How does a small protein grip a surface crowded with arginines? Their side chains are long, flexible and positively charged, and they are well served by water, which a binder has to displace. This is the problem posed by a site on a LysM domain-containing protein from Micromonosporaceae, where arginines share a patch of loops and helix with a tryptophan, a proline and a few other residues. All the structures here are models, and computation rather than experiment decides whether a change strengthens binding, weakens it or leaves it alone.

The target has this sequence: MKKLEPDSKLGGILADKPGYHNTRNRLRAQGLRWDYSIRLPRDRKGPGDAAAAIDWTFPDAQAGRFTTIARYSKRLLDAGRVRDPRTYAMREFYGNVDADHDVEGWDFVRDKAATSDDSHLWHIHISVRRAYVNDREAIDAIVSILGGESLGDWQRRWGHGPRPVTRPRTYRVRAGDTLTGIARRYRTTVNTLCRLNHISDPDVLADGQVLRLT

We begin from a 94-residue minibinder: LSETERRVERLHKVHKELSESNDPLAKRFASFLTELFSNLKSEEDLEELVKKLPMFADFIIDNAEALLTGEYEYTEEEIDDIGQEIEEVIKIIQ

Modelled complex:
């Protein structure tokens, strides 16, 4: 972070409040056992004594100049939109993407746009899934996006070739699934799923149906 | 609608969807909700519970929606853990 912007500040690493800035153990001790940041099983994994978020503050954004914060916020948003493999450990971010008075963000788990309060006009909130708080490769991947490094250069630095999308050979359809949602989850297309599975109507999908993904 | 009323409506919606699913884990989750509702004497008692414990309502709703949409792949143990939290609230009602 400081290498990218020497005047920037990191804050909120541990805060006594609801959310990912607090530890799971402290949230439970504070009577917040169902807080959104520890609500689903994926957020009940990892160390119970570690926070999972930071706030990256930009002094020029506090003075009303948003070019720098918007550059980094846009890199995170663009990475989320294309499901960049370097985002695998990210939970969410909030920032200022278009250098206006609106907060923009991304929910990396639900794969959709997100919003928050106005404090994110001058800082970027970054949270990771609690299972990954001590994962050095995951943290470096986020810094790689922020620094504008290409995916290919990051993969080479970590000794990875182009990492294949890990797909099971088949997937059992659940209630509420769509071909669009399944395609998105497994890094494929509705057209590919229809071709592999001989589906003529992509809107007709049976609960319990077994789909080939490869 | 008030926030309490929205949560109550969503609780009924997820209960119905879980109950109607062919997924055995969804049916098991629904059974815990059925037990919770059976320990409340009226819709007003459900509204009071949701007003007093809004995060518990959100816990149920968010886990139910994550199961139904496939956002998270639950194990039977994880559903039973949800059920245990519901049972603890049932004990408070009694």
């Amino acid at each position: 972070m400081k290498k990218l912007e020497p005047d920037s500040k990191l804050g909120g690493i541990l805060a006594d409040k609801p959310g990912y800035h607090n530890t799971r153990n402290r949230l439970r001790a504070q009577g917040l056992r169902w807080d959104y940041s520890i609500r689903l099983p994926r957020d009940r994994k990892g160390p119970g004594d570690a926070a999972a978020a930071i706030d990256w503050t930009f002094p020029d954004a506090q003075a009303g100049r948003f070019t720098t914060i918007a550059r980094y916020s846009k890199r995170l948003l663009d990475a989320g939109r294309v499901r960049d493999p370097r985002t695998y450990a990210m939970r969410e971010f909030y920032g200022n993407v278009d250098a206006d008075h609106d907060v923009e963000g991304w929910d990396f788990v639900r794969d959709k746009a997100a919003t928050s309060d106005d404090s994110h006009l001058w800082h970027i909130h970054i949270s990771v899934r609690r299972a990954y708080v001590n994962d050095r490769e995951a943290i470096d991947a986020i810094v790689s996006i922020l620094g504008g490094e290409s995916l290919g250069d990051w993969q080479r630095r970590w000794g990875h070739g182009p990492r294949p999308v890990t797909r099971p050979r088949t997937y059992r359809v659940r209630a509420g699934d769509t071909l669009t949602g399944i395609a998105r989850r497994y890094r494929t297309t509705v057209n590919t799923l229809c071709r592999l599975n001989h589906i003529s109507d992509p809107d007709v999908l049976a609960d319990g149906q077994v789909l080939r993904l490869t | 609608l008030s926030e309490t009323e929205r949560r109550v409506e969503r609780l009924h919606k997820v209960h119905k969807e879980l109950s109607e699913s062919n997924d055995p884990l969804a049916k098991r989750f629904a059974s815990f909700l059925t037990e919770l509702f059976s320990n409340l004497k009226s819709e007003e008692d459900l509204e009071e519970l949701v007003k007093k414990l809004p995060m518990f309502a959100d816990f149920i709703i968010d886990n139910a929606e994550a199961l139904l949409t496939g956002e998270y792949e639950y194990t039977e143990e994880e559903i039973d853990d949800i059920g245990q939290e519901i049972e603890e609230v049932i004990k408070i009602i009694q």

Each trial alters the best design so far, which we call the template. The first template is the starting design, which has no reliably modelled position on the target.

The first trial puts glutamate in place of Asp23, isoleucine in place of Phe59 and serine in place of Glu71, and predicted binding is reduced. Positions 23 and 71 lie in binder loops, and 59 in the fourth helix. Neither design docks convincingly, so there are no dependable contacts to explain the difference. The template stays.

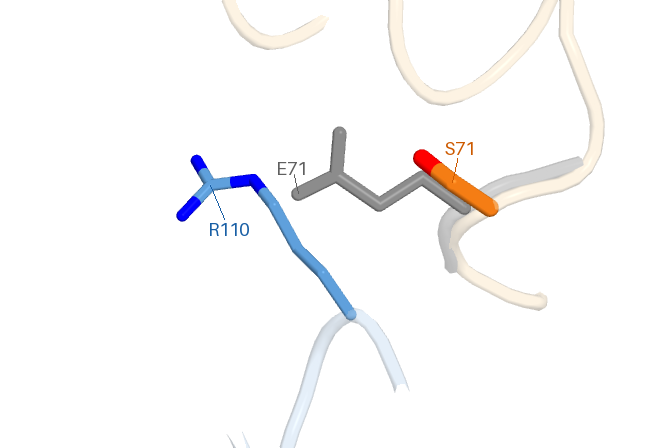
Serine in place of Glu71 near target Arg110, with the old side chain gray, the new one orange and the target blue. The close-ups each come from a single predicted structure, whose polar contacts are dashed; a bond that most other predictions lack is treated as absent in the text.

With aspartate in place of Glu78, in the fifth helix, predicted affinity increases greatly. A well-defined complex now appears, in which Asp78 rests against the target's Pro41 and forms a salt bridge with its Lys45. The charge is the same, but the side chain is one methylene shorter. Perhaps that holds the carboxylate at a better distance with less flexibility to lose, although we have no trustworthy earlier pose for comparison. This design becomes the template.

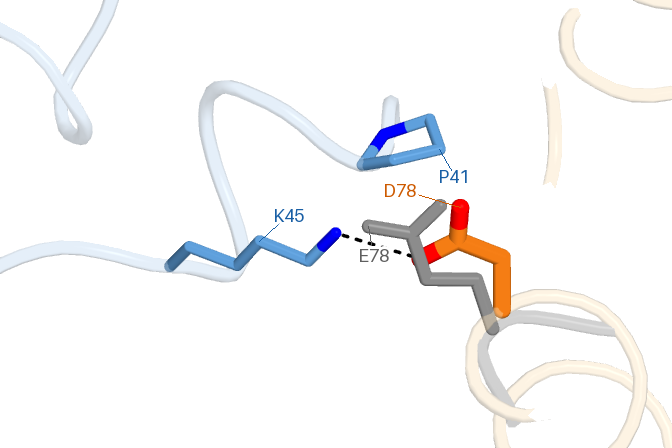
Aspartate in place of Glu78, with target Pro41 and Lys45.

Alanine in place of Glu73 leaves predicted binding essentially unchanged. This loop glutamate touches the target's Thr189 and hydrogen-bonds to it, whereas alanine makes no lasting contact. The bond seems to be worth little, as is common when water can serve either partner equally well. We keep Glu73.

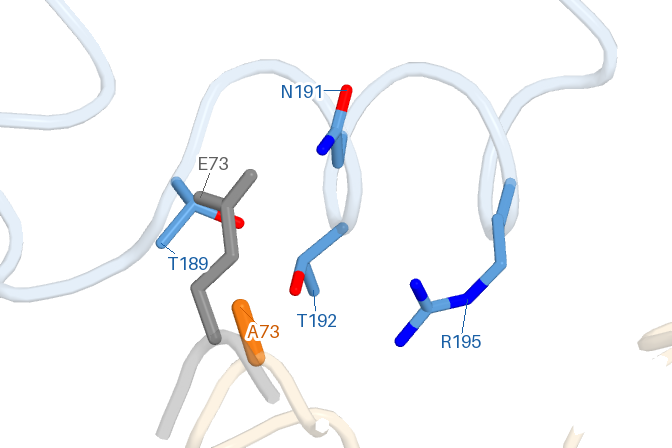
Alanine in place of Glu73, with target Thr189, Asn191, Thr192 and Arg195.

Valine in place of Met55, together with phenylalanine in place of Asn63, is expected to reduce affinity sharply. Both positions are in the fourth helix. Met55 lies against the target's Leu32 and Trp34, and Asn63 hydrogen-bonds to the backbone of target Arg39. Valine has less reach, and a phenyl ring cannot make that bond. Either could explain why the variant no longer docks reliably, and it is discarded.

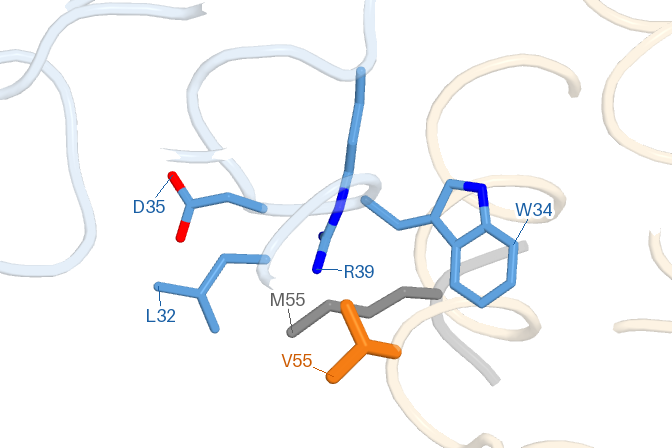
Valine in place of Met55, with target Leu32, Trp34, Asp35 and Arg39.

Next come lysine in place of Tyr72, asparagine in place of Glu73 and tyrosine in place of Asp81. Predicted affinity decreases steeply, and the pose becomes uncertain. In the template, loop residue Tyr72 leans on the target's Pro41 and Arg42 and hydrogen-bonds to its Lys45, Glu73 meets its Thr189, and Asp81, in the fifth helix, pairs with its Arg44. Removing two acids and adding a base plausibly makes a poor match for so positive a site. None of these changes is kept.

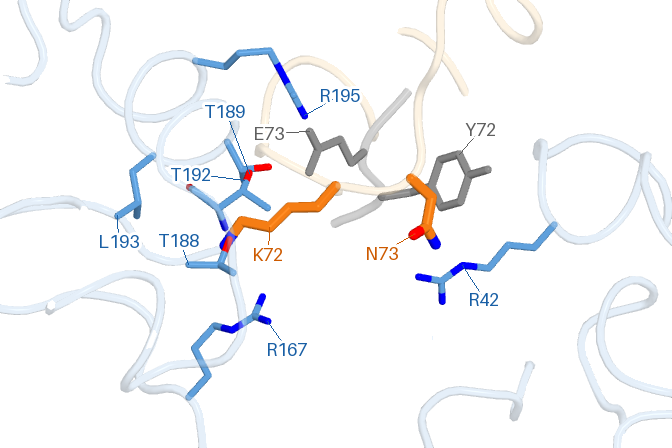
Lysine in place of Tyr72 and asparagine in place of Glu73, with target residues including Arg42, Thr189 and Arg195.

When tyrosine stands in place of Phe56, in the fourth helix, predicted binding is reduced. Both rings contact the target's Trp34, so the contacts do not explain the loss. One possibility is that the added hydroxyl is partly buried without a partner. Phe56 remains.

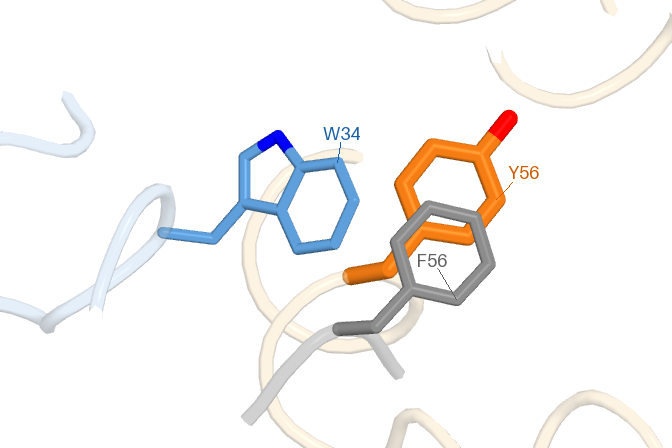
Tyrosine in place of Phe56, beside target Trp34.

Methionine in place of Glu71, histidine in place of Glu85 and histidine in place of Val89 together cause a large drop in predicted affinity. Glu71 only grazes the target's Arg42 and Val109. Glu85, in the fifth helix, forms salt bridges with target Arg33 and Arg44 and hydrogen-bonds to target Trp34, which Val89 touches from the next turn. Histidine offers neither the negative charge of one nor the small nonpolar surface of the other, which may be why no dependable pose survives. The template stands.

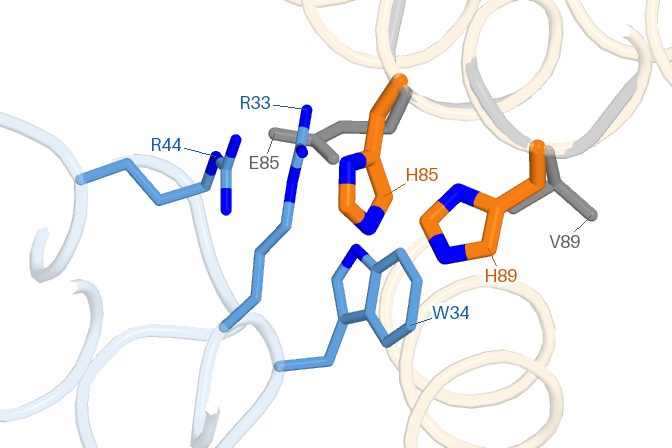
Histidines in place of Glu85 and Val89, with target Arg33, Trp34 and Arg44.

With threonine in place of Asp58, phenylalanine in place of Tyr74 and phenylalanine in place of Asp81, predicted binding is greatly reduced. Thr58, in the fourth helix, sits closer against target Arg39, and loop position 74 keeps its contact with target Pro41. Phe81 touches target Arg44 but cannot supply the salt bridge. Elsewhere Asn63 gains a hydrogen bond to that arginine, while Met55, Phe59 and Tyr72 part from the target's Leu32, Arg44 and Lys45, respectively. The lost charge pairing is a likely contributor, though it is not tested alone. The variant is set aside.

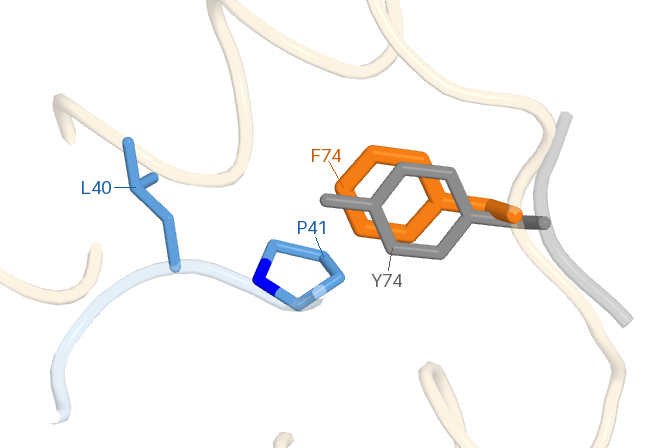
Phenylalanine in place of Tyr74, with target Leu40 and Pro41.

Leucine in place of Phe56 and isoleucine in place of Val89 are jointly expected to reduce affinity. Both still reach the target's Trp34, but the binder's Leu53 loses touch with that ring, and its Glu85 no longer lies snugly along target Arg44. Since all these exchanged side chains are nonpolar, shape appears to matter here as well as hydrophobicity. We retain the template.

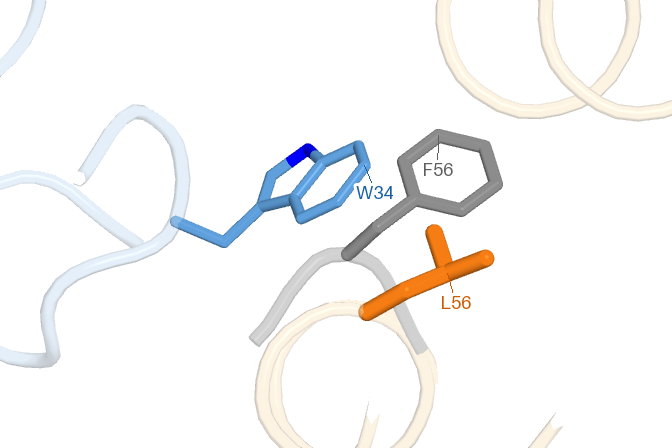
Leucine in place of Phe56, beside target Trp34.

Tryptophan in place of Phe59 lowers predicted affinity dramatically. Phe59 nestles among the target's Trp34, Arg39 and Arg44, where a flat ring can meet both the indole and the arginine side chains. With tryptophan there is no credible docked structure, which suggests that the space cannot take a larger ring. Phe59 stays.

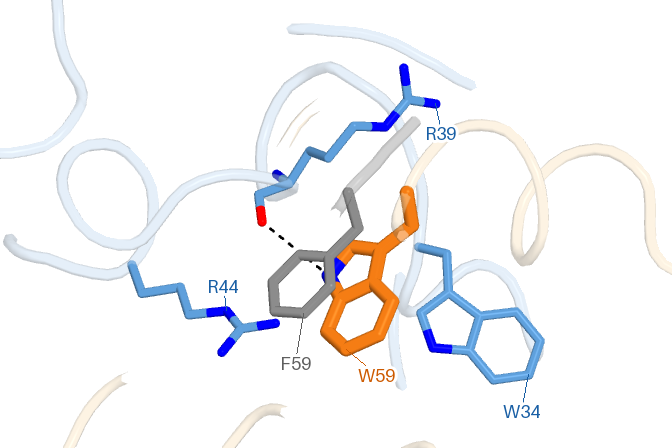
Tryptophan in place of Phe59, with target Trp34, Arg39 and Arg44.

With glutamate in place of Tyr72 and aspartate in place of Glu73, predicted binding is improved. Glu72 keeps tyrosine's contacts with the target's Pro41 and Arg42. It gives up the hydrogen bond to target Lys45 for one to the Arg42 backbone, and adds a salt bridge with target Arg129. Asp73 lets go of target Thr189, a contact that alanine has already shown to be dispensable. Glu72 is therefore the likelier source of the gain, but both changes enter the template together.

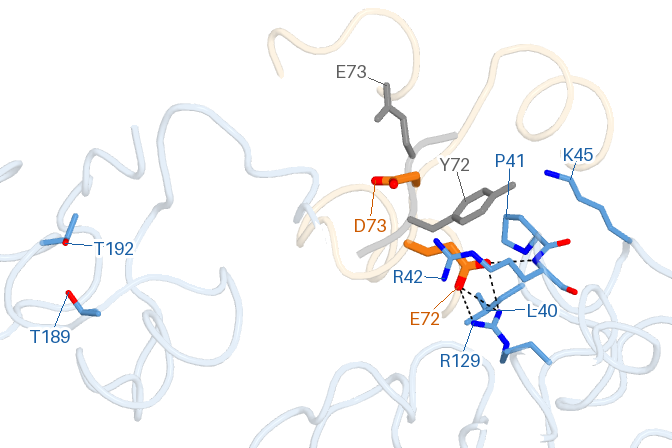
Glutamate in place of Tyr72 and aspartate in place of Glu73, with target residues including Pro41, Arg42, Lys45 and Arg129.

Glutamine in place of Met55, leucine in place of Thr69 and glutamate in place of Ile92 are together expected to enhance affinity. Gln55 leaves the target's Leu32 but stays against its Trp34, and hydrogen-bonds to the backbone of its Asp35. In the fifth helix, Glu92 reaches target Arg33 with a salt bridge, where isoleucine has no steady partner. Position 69, in the fourth helix, makes no persistent contact before or after. Asp58 also gains a salt bridge with target Arg39, and the backbone of Asp62 a hydrogen bond to target Arg110. We cannot apportion the credit, and all three changes are carried forward.

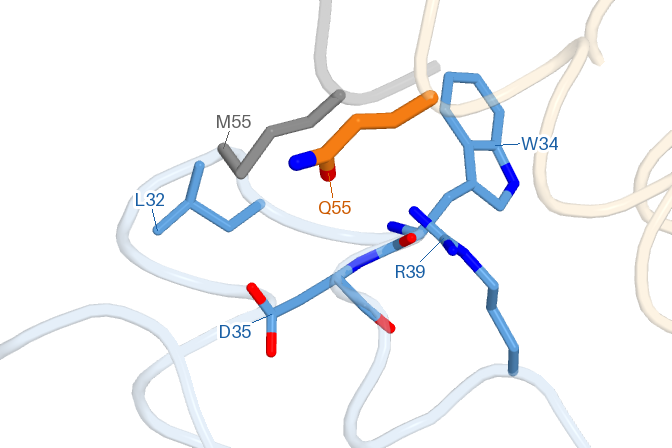
Glutamine in place of Met55, with target Leu32, Trp34, Asp35 and Arg39.

Predicted affinity decreases greatly with glutamine in place of Leu69 and tryptophan in place of Glu72. Gln69 merely brushes target Arg110. In the current template, Glu72 forms salt bridges with the target's Arg42 and Arg129. Trp72 spreads over both, and over target Leu40 and Val109, but loses the charge pairing and the backbone hydrogen bond, and the binder shifts. Nonpolar contact seems a poor substitute here, and the template is kept.

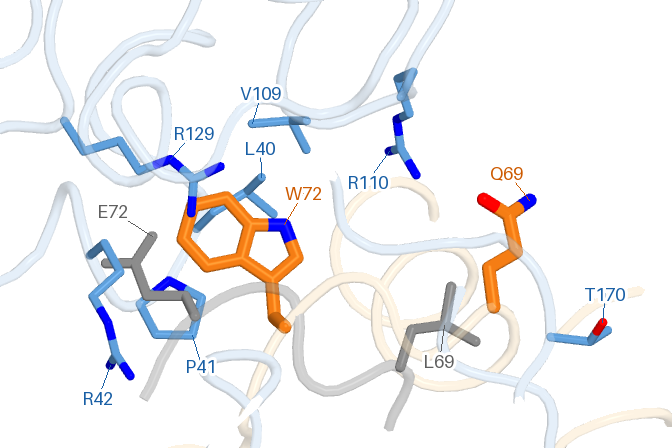
Tryptophan in place of Glu72 and glutamine in place of Leu69, with target residues including Arg42, Val109, Arg110 and Arg129.

Glutamine in place of Glu65, in the fourth helix, makes no appreciable difference to predicted binding. Either residue only skims target Arg110. The recently gained bonds from Asp58 to target Arg39 and from the Asp62 backbone to Arg110 disappear, so they may contribute little. Evidently not every acid near this site matters. Glu65 is retained.

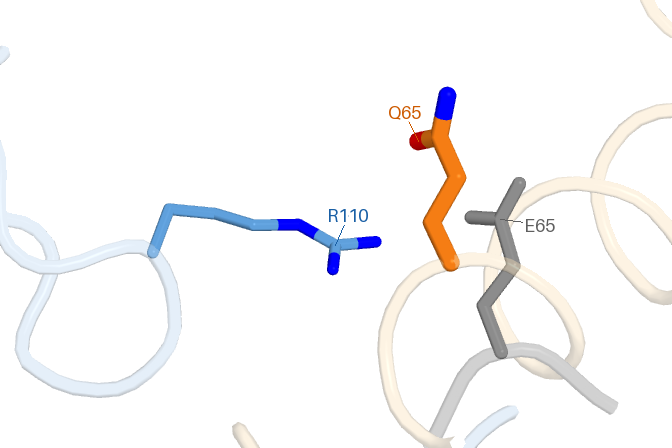
Glutamine in place of Glu65, near target Arg110.

Glutamine in place of Glu72, combined with proline in place of Asp81, leaves predicted binding much reduced. Gln72 is similar in size to glutamate but uncharged, and hardly reaches target Arg42, which pairs with the binder's Asp73 instead. Pro81 loses the salt bridge to target Arg44 and may distort its helix. Asp58 moves against target Arg39, but Glu71 loses a salt bridge with target Arg110, and Glu85 fits less closely against Arg44. Either change could be responsible, and neither is adopted.

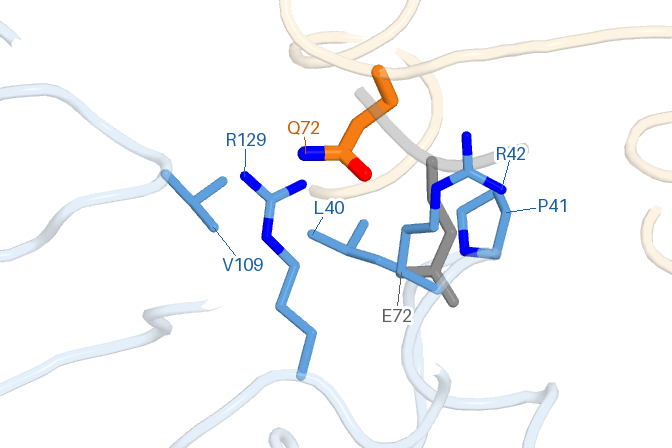
Glutamine in place of Glu72, with target Leu40, Pro41, Arg42, Val109 and Arg129.

Now take isoleucine in place of Leu69, methionine in place of Glu72 and serine in place of Asp78. Predicted affinity falls a long way. The binder moves, bringing Ile69, Met72 and Leu25 against the target's Arg110, Thr188 and Arg195, respectively. Ser78 still touches target Pro41 but has no salt bridge to Lys45. The charge pairings of Glu71 and Glu72 are gone too, and Glu85 loosens against target Arg44. The removed acids probably help fix the binder's orientation. The template is unchanged.

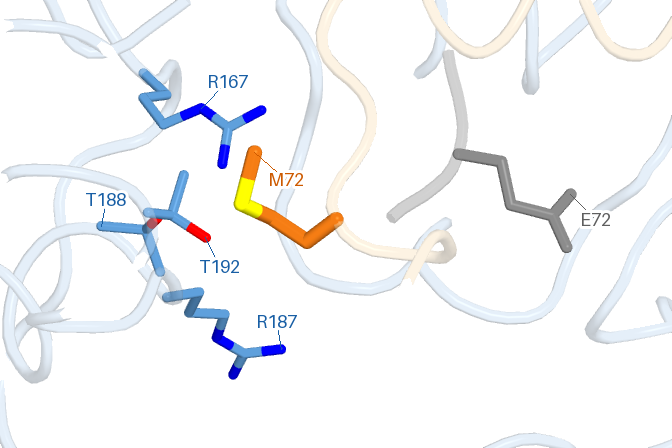
Methionine in place of Glu72, with target Arg167, Arg187, Thr188 and Thr192.

Proline in place of Asp58, serine in place of Asn63 and isoleucine in place of Val89 are expected to reduce affinity severely. Pro58 and Ser63 scarcely reach target Arg39, forfeiting a salt bridge and a backbone hydrogen bond, while Ile89 keeps contact with target Trp34. Ala66 meets target Leu40, but Phe59, Asp81 and Glu85 all lose interactions with target Arg44. A proline within the fourth helix may disturb the whole binding face, though its effect is not isolated. These changes are dropped.

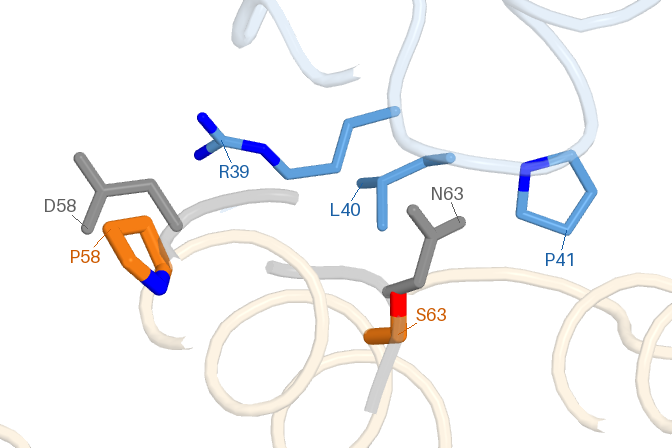
Serine in place of Asn63 and proline in place of Asp58, with target Arg39, Leu40 and Pro41.

With histidine in place of Gln55 and alanine in place of Phe59, predicted binding is greatly reduced. His55 touches target Trp34 but misses the backbone of target Asp35. Ala59 remains beside the target's Trp34 and Arg39 but falls short of its Arg44, which also loses its salt bridge with Asp81 and its close fit with Glu85. The phenyl ring may help hold that arginine where the acids can meet it. The template is kept.

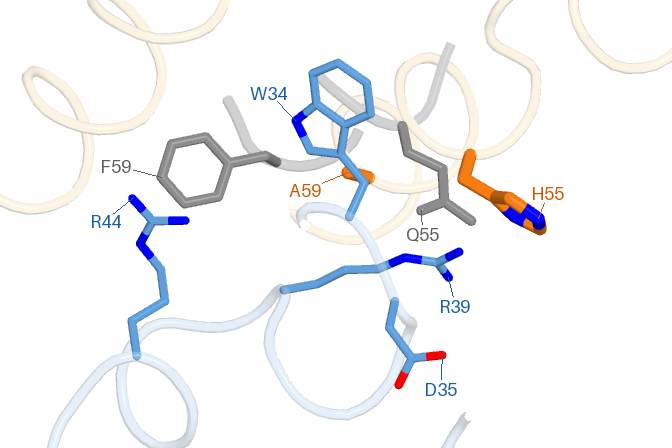
Alanine in place of Phe59 and histidine in place of Gln55, with target Trp34, Asp35, Arg39 and Arg44.

The best design overall thus carries Gln55, Leu69, Glu72, Asp73, Asp78 and Glu92. It has a well-defined modelled interface and far better predicted binding than the start.

Its sequence is: LSETERRVERLHKVHKELSESNDPLAKRFASFLTELFSNLKSEEDLEELVKKLPQFADFIIDNAEALLLGEEDYTEEDIDDIGQEIEEVIKEIQ

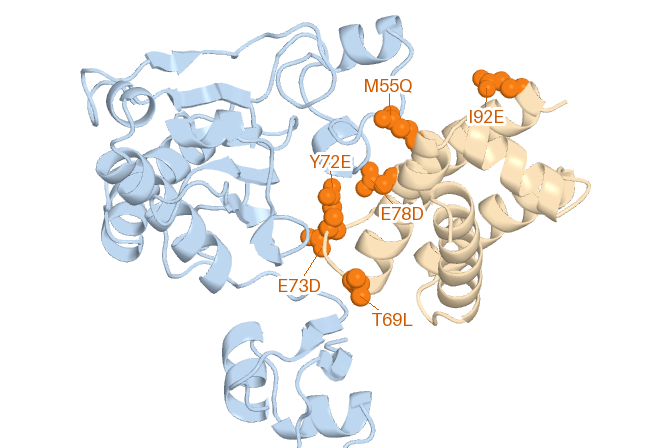
The final complex, with the target pale blue, the binder pale orange and the side chains that differ from the start as orange spheres.

What does this target want from a binder? The predictions favor well-placed carboxylates around a closely fitted nonpolar core. Naming the binder residue first, Asp78 pairs with Lys45, Glu72 with Arg42 and Arg129, Asp81 and Glu85 with Arg44, Glu92 with Arg33, Asp62 with Arg39 and Arg110, and Glu71 with Arg110. Length matters as well as charge, most clearly at position 78.

In the core, the binder's Leu53, Phe56, Phe59 and Val89 gather around the target's Trp34, with phenylalanine the preferred residue tried at both 56 and 59. The amides of Gln55 and Asn63 bond to the target's backbone, and Tyr74 rests on its Pro41. Binder positions 65 and 73 appear tolerant.

The predictions argue against a larger ring at 59 or a hydroxyl on the ring at 56. On the less direct evidence of combined changes, they also argue against removing the acids at 72, 78, 81 and 85, shrinking Phe59, adding positive charge to this face or putting proline into the contacting helices.